Researcher: The target is a Peptidase M15A C-terminal domain-containing protein from Betaproteobacteria.

Target sequence: MNTSPQLSPHFSLREFTASQTAALYNIDNSLPVNMLENAAYTCEQLEKVRAILGNNPLIITSGWRNPALNKAVGGSASSDHATARAVDIRCPKFGTARTIARTLAASNIEFDQLILESPTLPSAWVHIGFRKGANRRQVLTKFAGNKTYFAGIK

Starting minibinder: MTDDDLNTIYVHVEDLEDAEEAISPELRAALSPASRATLLAALARIRAGLLSPAGRDVREARYPFRLPDADGVERDITFVFFRR

Backbone model:
Amino acid sequence: MNTSPQLSPHFSLREFTASQTAALYNIDNSLPVNMLENAAYTCEQLEKVRAILGNNPLIITSGWRNPALNKAVGGSASSDHATARAVDIRCPKFGTARTIARTLAASNIEFDQLILESPTLPSAWVHIGFRKGANRRQVLTKFAGNKTYFAGIK
Amino acid sequence: MTDDDLNTIYVHVEDLEDAEEAISPELRAALSPASRATLLAALARIRAGLLSPAGRDVREARYPFRLPDADGVERDITFVFFRR
């Protein structure tokens, strides 16, 4: 089962599950079999994201989170990372997180949520999630330190 | 287009320790004390409902308010509670 599996042409199981926090706390963040369908679908959508962003490499900073990892990073109980439906990404060769978010929001790719996170910091990223047949196409911006979200990409 | 309204505030229901956190300092300053109390009470009831078993499957809900500001002028404010 562990011999270099790919979830899609450009995205590996290792990329989707890797976590510095998991390594630090010795958390086994392996993808369970019952999440494989969701993970594969998410990576299939990430292939479309990659294409929209000029076929530049995506960096997945957070993908799948098991319950222990989700708790350790302070993720919400209903987080779509905890069901392999969401990823946090950067794509430095394409542009800033703000540019990525604006580009994806203007495209026709189907998504459930698209959130520009911490856009005033160097650590800014894009959260994108997919729910087949149940996509909201919700587009938001969250500034660091704020308790609420703005509609749209700011 | 209503989601781009400057008077629309998005709240992730599970991120708040209490309903008061949904009211920014700017909004708090703009409302009369009575309007703030009315809004806080309503937001607290909404949050409690969405965190209950009956509300846990609600992924997004809109709650419009029309409340007088400190000068007695009616303001339209919409809170959108959602889950990530």

All structures and binding outcomes here are computed, not measured.

What is your verdict on the binder swaps E21→A and R59→K?

Modeller: Very unfavourable; predicted binding falls sharply. Both are loop residues: E21 forms a salt bridge with target K147, and R59 with target D112. Alanine removes the first charge, while lysine keeps the second but offers fewer hydrogen bonds. The mutant has no reliable docked position, so its contacts cannot separate the two.

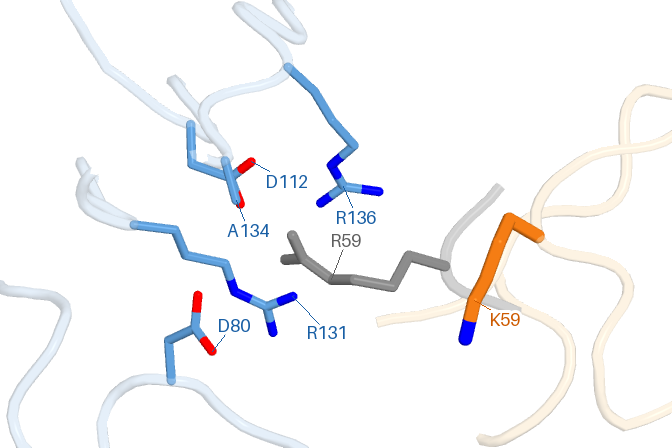
R59→K near target D112, R131 and R136, with the old side chain gray, the new one orange and target residues blue. Here and below, any dashes link polar atoms that lie close in one sampled model; some don't hold up in repeat predictions, and the text doesn't count them.

Researcher: Would Y10→F with E60→A hurt binding?

Modeller: Yes, it is predicted to hurt badly. Y10, in the binder's first strand, lies against target L140, Y149 and A151 and pairs backbones with Y149. E60, in the second strand, hydrogen-bonds to target Q138. Phenylalanine drops only a hydroxyl, whereas alanine drops the whole carboxylate. Either could matter, and again the placement is too uncertain to tell.

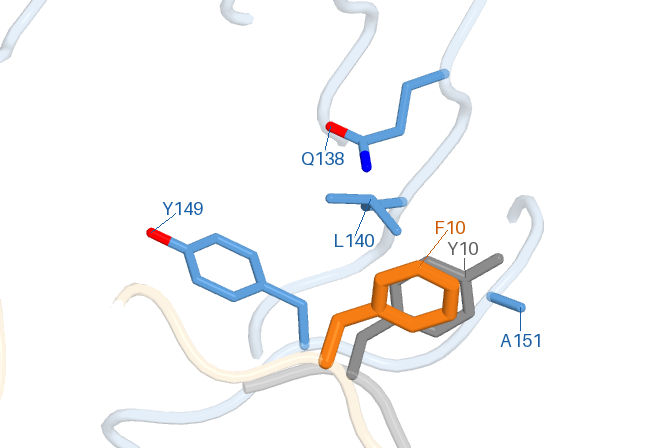
Y10→F beside target L140, Y149 and A151.

Researcher: Does H12→M with R84→Q bind more or less avidly?

Modeller: More avidly, by prediction, making this the best design so far. In the first strand, methionine rests on target Y149 as histidine did. At the binder's tail, R84 contacted target Q113, I115, H127 and Y149 and bridged to E117; glutamine instead hydrogen-bonds to S79 and the D80 backbone. A shorter polar residue may suit that spot, though M12 could also contribute.

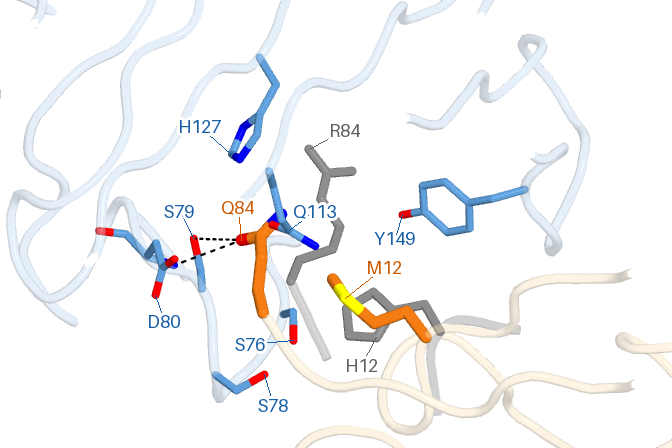
R84→Q and H12→M among target S79, D80, H127 and Y149.

Researcher: Can I add D15→E and R59→V without losing binding?

Modeller: No, binding likely drops. The longer E15 keeps its loop's hydrogen bond to target Y149 and reaches K142 for a salt bridge. Valine removes a positive charge near target R131 and R136 but hardly reaches the surface, and binder Q84 loses its hydrogen bonds to S79 and D80. Those losses may outweigh the new bridge.

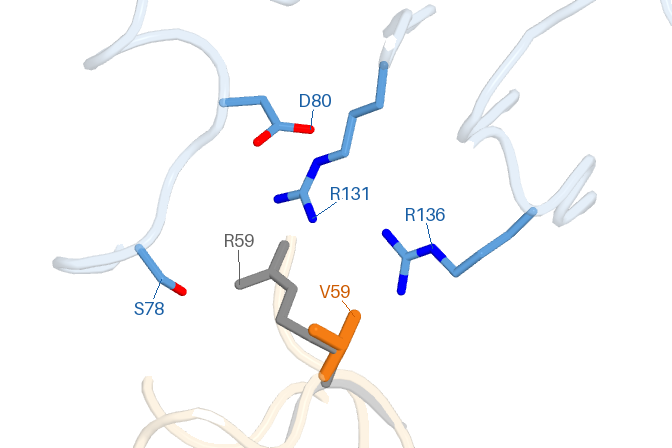
R59→V near target R131 and R136.

Researcher: What is the impact of E14→H with R59→E?

Modeller: Predicted binding decreases greatly. Binder E14 hydrogen-bonds to S76 and S78 in a target loop, whereas histidine only leans on A77. E59 gains a salt bridge to target R131, but that attraction apparently cannot make up for what the pair loses.

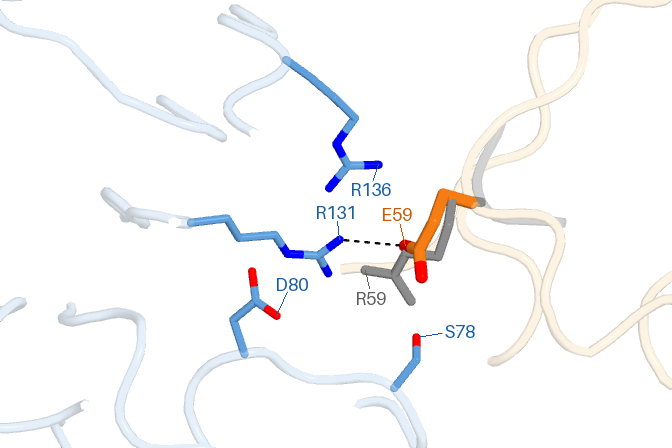
R59→E near target R131 and R136.

Researcher: Is Y10→R with E21→N better or worse than the best design so far?

Modeller: Worse, in the prediction. Arginine preserves the backbone pairing with target Y149 but leaves L140, whose greasy side chain probably prefers a ring. The shorter, neutral N21 only grazes target K147, where glutamate lay against it.

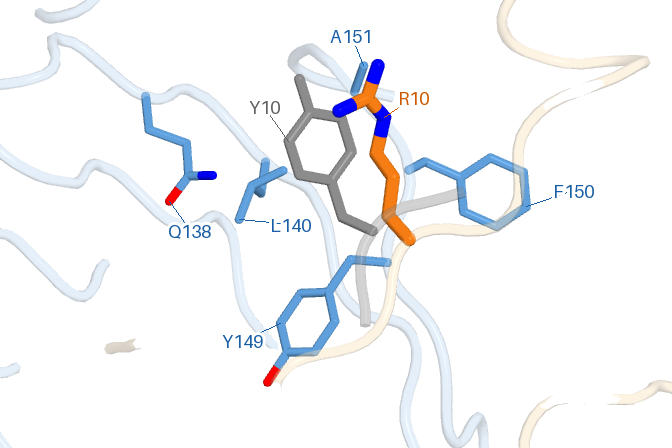
Y10→R beside target L140, Y149 and A151.

Researcher: How do you rate I9→V with L16→G?

Modeller: Unfavourable; computed binding goes down. Valine, a carbon shorter, loses the first strand's contact with target T148. L16 merely brushed target K147, but glycine may loosen its loop. Binder Y10's backbone pairing and D15's hydrogen bond, both with target Y149, also disappear, suggesting that this edge is less well seated.

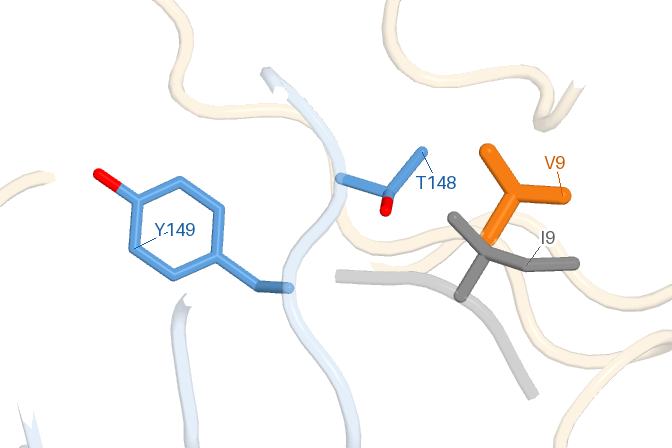
I9→V beside target T148 and Y149.

Researcher: Would E14→D with D15→E weaken binding?

Modeller: No, it should help, and this becomes the best design so far. D14 gives up the hydrogen bond to target S76 but still holds S78. E15 again reaches target K142 while bonding to and resting on Y149. Its extra length plausibly drives the gain, which would point to V59 as the earlier problem, though neither swap appears alone.

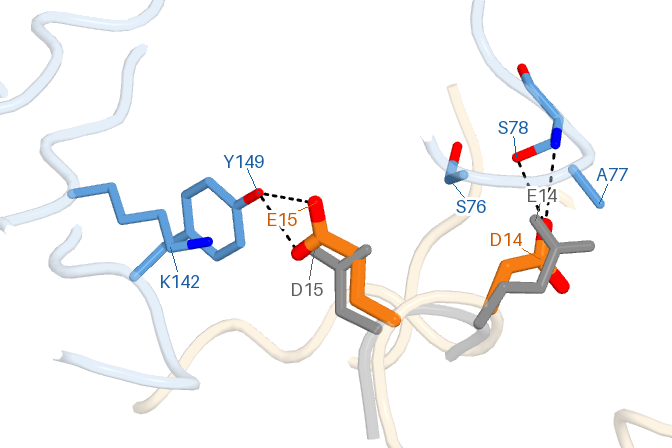
E14→D and D15→E beside target S76, S78, K142 and Y149.

Researcher: Does R59→E with Q84→E bind more or less tightly?

Modeller: Less tightly, as modelled. In the current best, R59 bridges to target D112 and its backbone bonds to R136. Glutamate trades those for salt bridges with R131 and R136. E84 hydrogen-bonds to target S79 and H127 in place of D80 and Q113. The new charge pairs look attractive, so the contacts do not readily explain the drop.

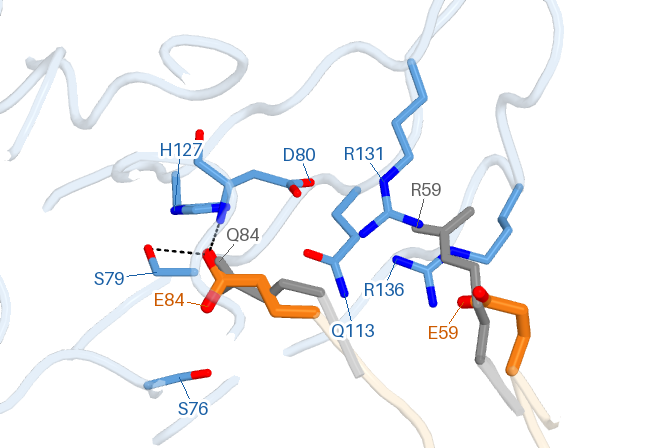
Q84→E and R59→E among target S79, H127, R131 and R136.

Researcher: Is it safe to order E21→R with R59→L?

Modeller: No, expect a large loss of binding. R21 puts a positive charge beside target K147, and leucine cannot bridge to target D112 and scarcely meets R136. Binder E15 also loses its bridge to K142. Both swaps probably spoil the charge matching.

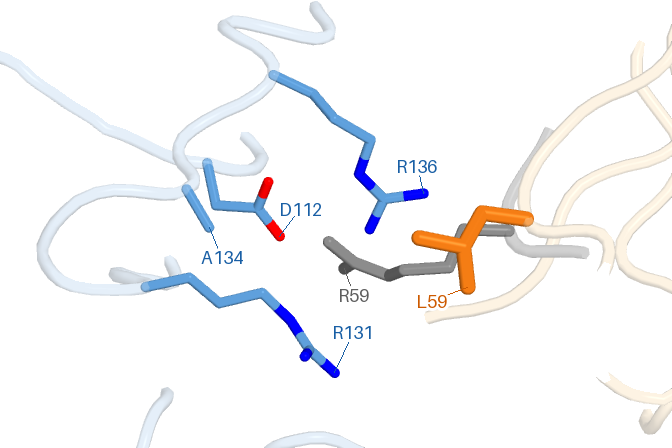
R59→L near target D112, R131 and R136.

Researcher: What do M1→F and E60→F do?

Modeller: They cut predicted binding steeply. The binder's first residue, previously without a lasting contact, now lies against target F143, F150 and K154. However, F60 cannot hydrogen-bond to target Q138, and binder R59 loses its backbone bond to R136. Together with the alanine mutant, this suggests that position 60 needs a polar partner for Q138.

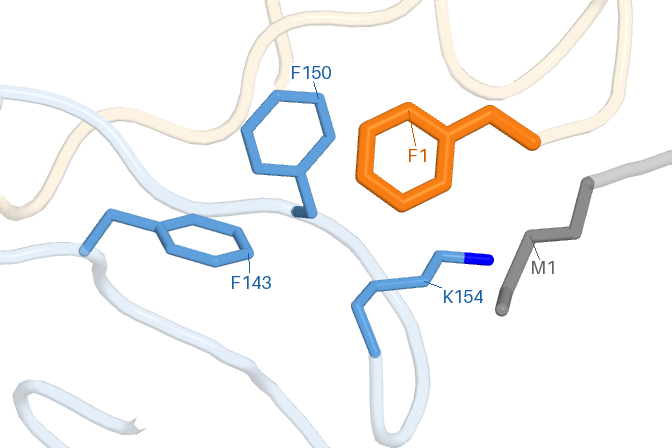
M1→F near target F143, F150 and K154, with the old binder overlaid on the new pose.

Researcher: Would D14→P with E15→Q bind better or worse?

Modeller: Far worse, by prediction. Proline still touches target A77 but loses the hydrogen bonds to S78. Glutamine keeps the bond to target Y149 but lacks the charge to bridge to K142. Binder Q84 also lets go of target D80 and R131, so the disturbance seems to spread beyond this loop.

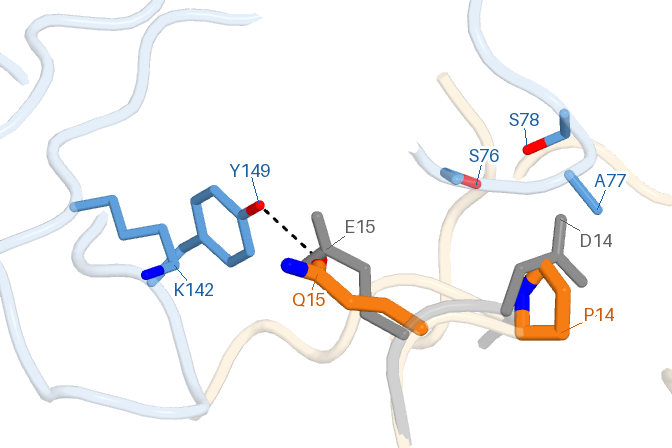
D14→P and E15→Q beside target A77, S78, K142 and Y149.

Researcher: What is your verdict on F82→L with Q84→I?

Modeller: Strongly unfavourable for computed binding. F82, in the binder's third strand, covers target Q138, L140 and Y149; the smaller leucine just skims the first two. Isoleucine retains only a backbone bond to target R131. The binder shifts, with D14 losing target S78 and E15 losing K142, perhaps because the ring helped seat it.

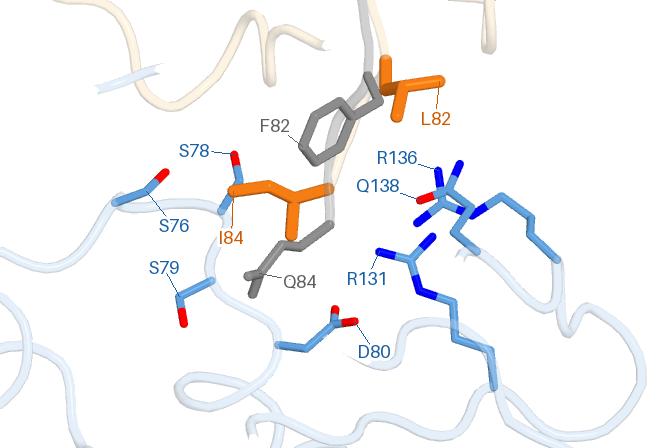
Q84→I and F82→L near target S79, D80, R131 and Q138.

Researcher: Would E15→Y with F82→M hurt?

Modeller: Yes, predicted binding suffers heavily. Y15 leaves target K142 and Y149 for S76. Methionine still reaches target L140 and Y149 but misses Q138. A flexible chain may cover this patch less well than a flat ring, although the lost salt bridge could matter as much.

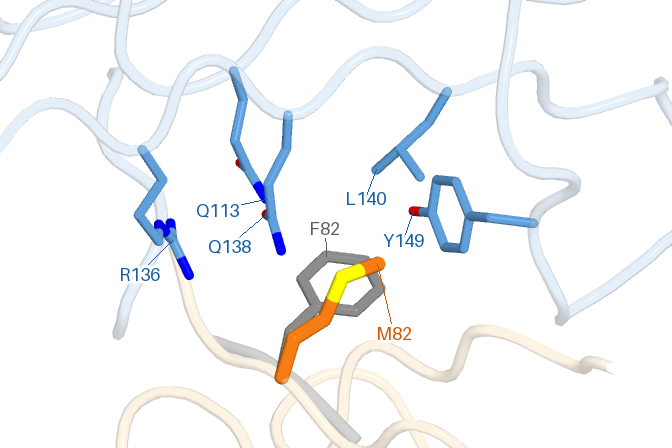
F82→M beside target Q138, L140 and Y149.

Researcher: Does M1→F with Q84→M bind more or less avidly?

Modeller: Much less avidly, as computed. F1 again finds target F143, F150 and K154. M84 touches target S79 and I115 but loses all of glutamine's hydrogen bonds, and binder E15's bridge to K142 goes too. The tail probably prefers a polar residue, but F1 appears in both failing pairs and may itself be costly.

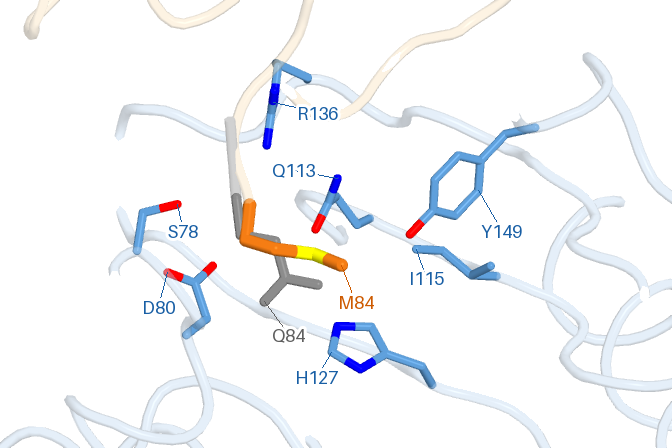
Q84→M near target D80, Q113 and I115.

Researcher: Can I order G55→R with Q84→E without losing binding?

Modeller: Yes, binding should improve, giving a new best design so far. Binder loop position 55 has no persistent target contact before or after. E84 stays against target S79 and bonds to the D80 backbone, but sheds other hydrogen bonds and sits near D80's negative charge. The contacts do not explain the gain. Since E84 also appeared in the weaker mutant with E59, replacing R59 looks the likelier cause there.

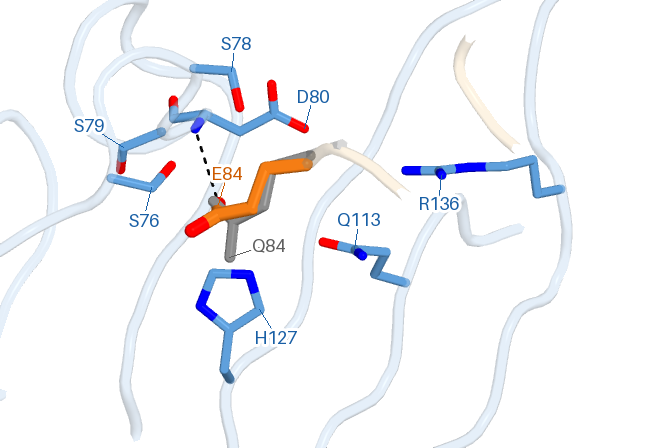
Q84→E beside target S79, D80 and Q113.

Researcher: What is the impact of D5→F with L6→E?

Modeller: Predicted binding is about the same, so neither is kept. Near the binder's start, F5 loses aspartate's faint contact with target K154, while E6 touches target F150, which leucine did not. These positions seem peripheral.

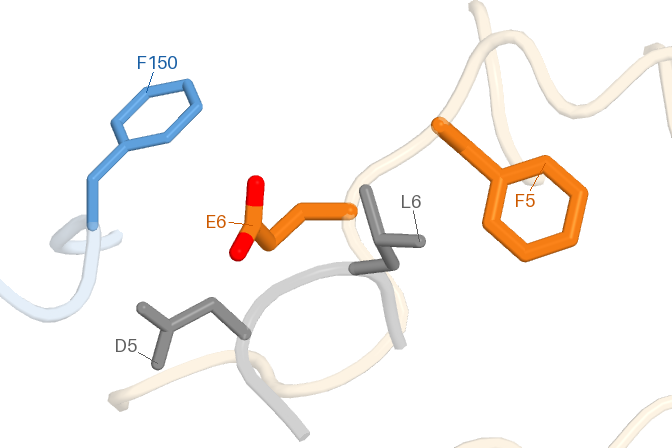
D5→F and L6→E near target F150, with the old binder overlaid on the new pose.

Researcher: Which design is best overall?

Modeller: The one carrying H12→M, E14→D, D15→E, G55→R and R84→E. It is predicted to bind far better than the start, with a confidently modelled interface.

Final sequence: MTDDDLNTIYVMVDELEDAEEAISPELRAALSPASRATLLAALARIRAGLLSPARRDVREARYPFRLPDADGVERDITFVFFRE

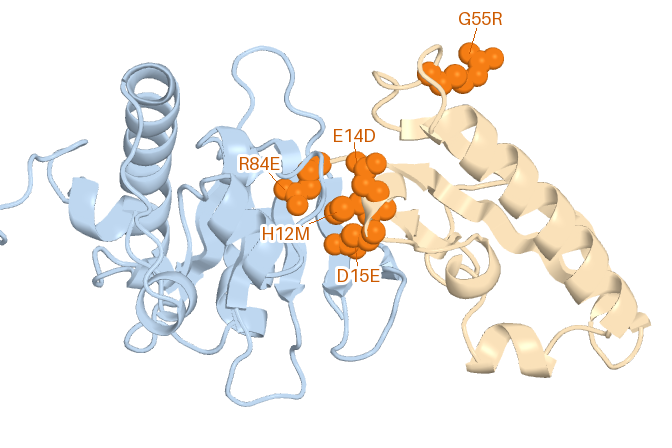
The final complex, with the target pale blue, the binder pale orange and side chains that differ from the start as orange spheres.

Researcher: What does this target want from a binder?

Modeller: The swaps came in pairs, so individual preferences are inferences. The predictions favor covering target L140 and Y149 with aromatic rings at binder positions 10 and 82, keeping Y10's backbone pairing with Y149, and flanking it with I9 on T148 and M12 on Y149.

Around that core they favor binder acids: D14 for target S78, E15 for K142, E21 for K147 and E60 for Q138. Position 59 does best as arginine facing target D112, despite the positive neighbours R131 and R136. Position 84 suits glutamate or glutamine beside target S79 and D80.

They disfavor replacing R59, shrinking I9 or F82, putting positive charge against target K147, and trading the hydrogen-bonding side chains at 14, 15, 60 or 84 for greasy or aromatic ones.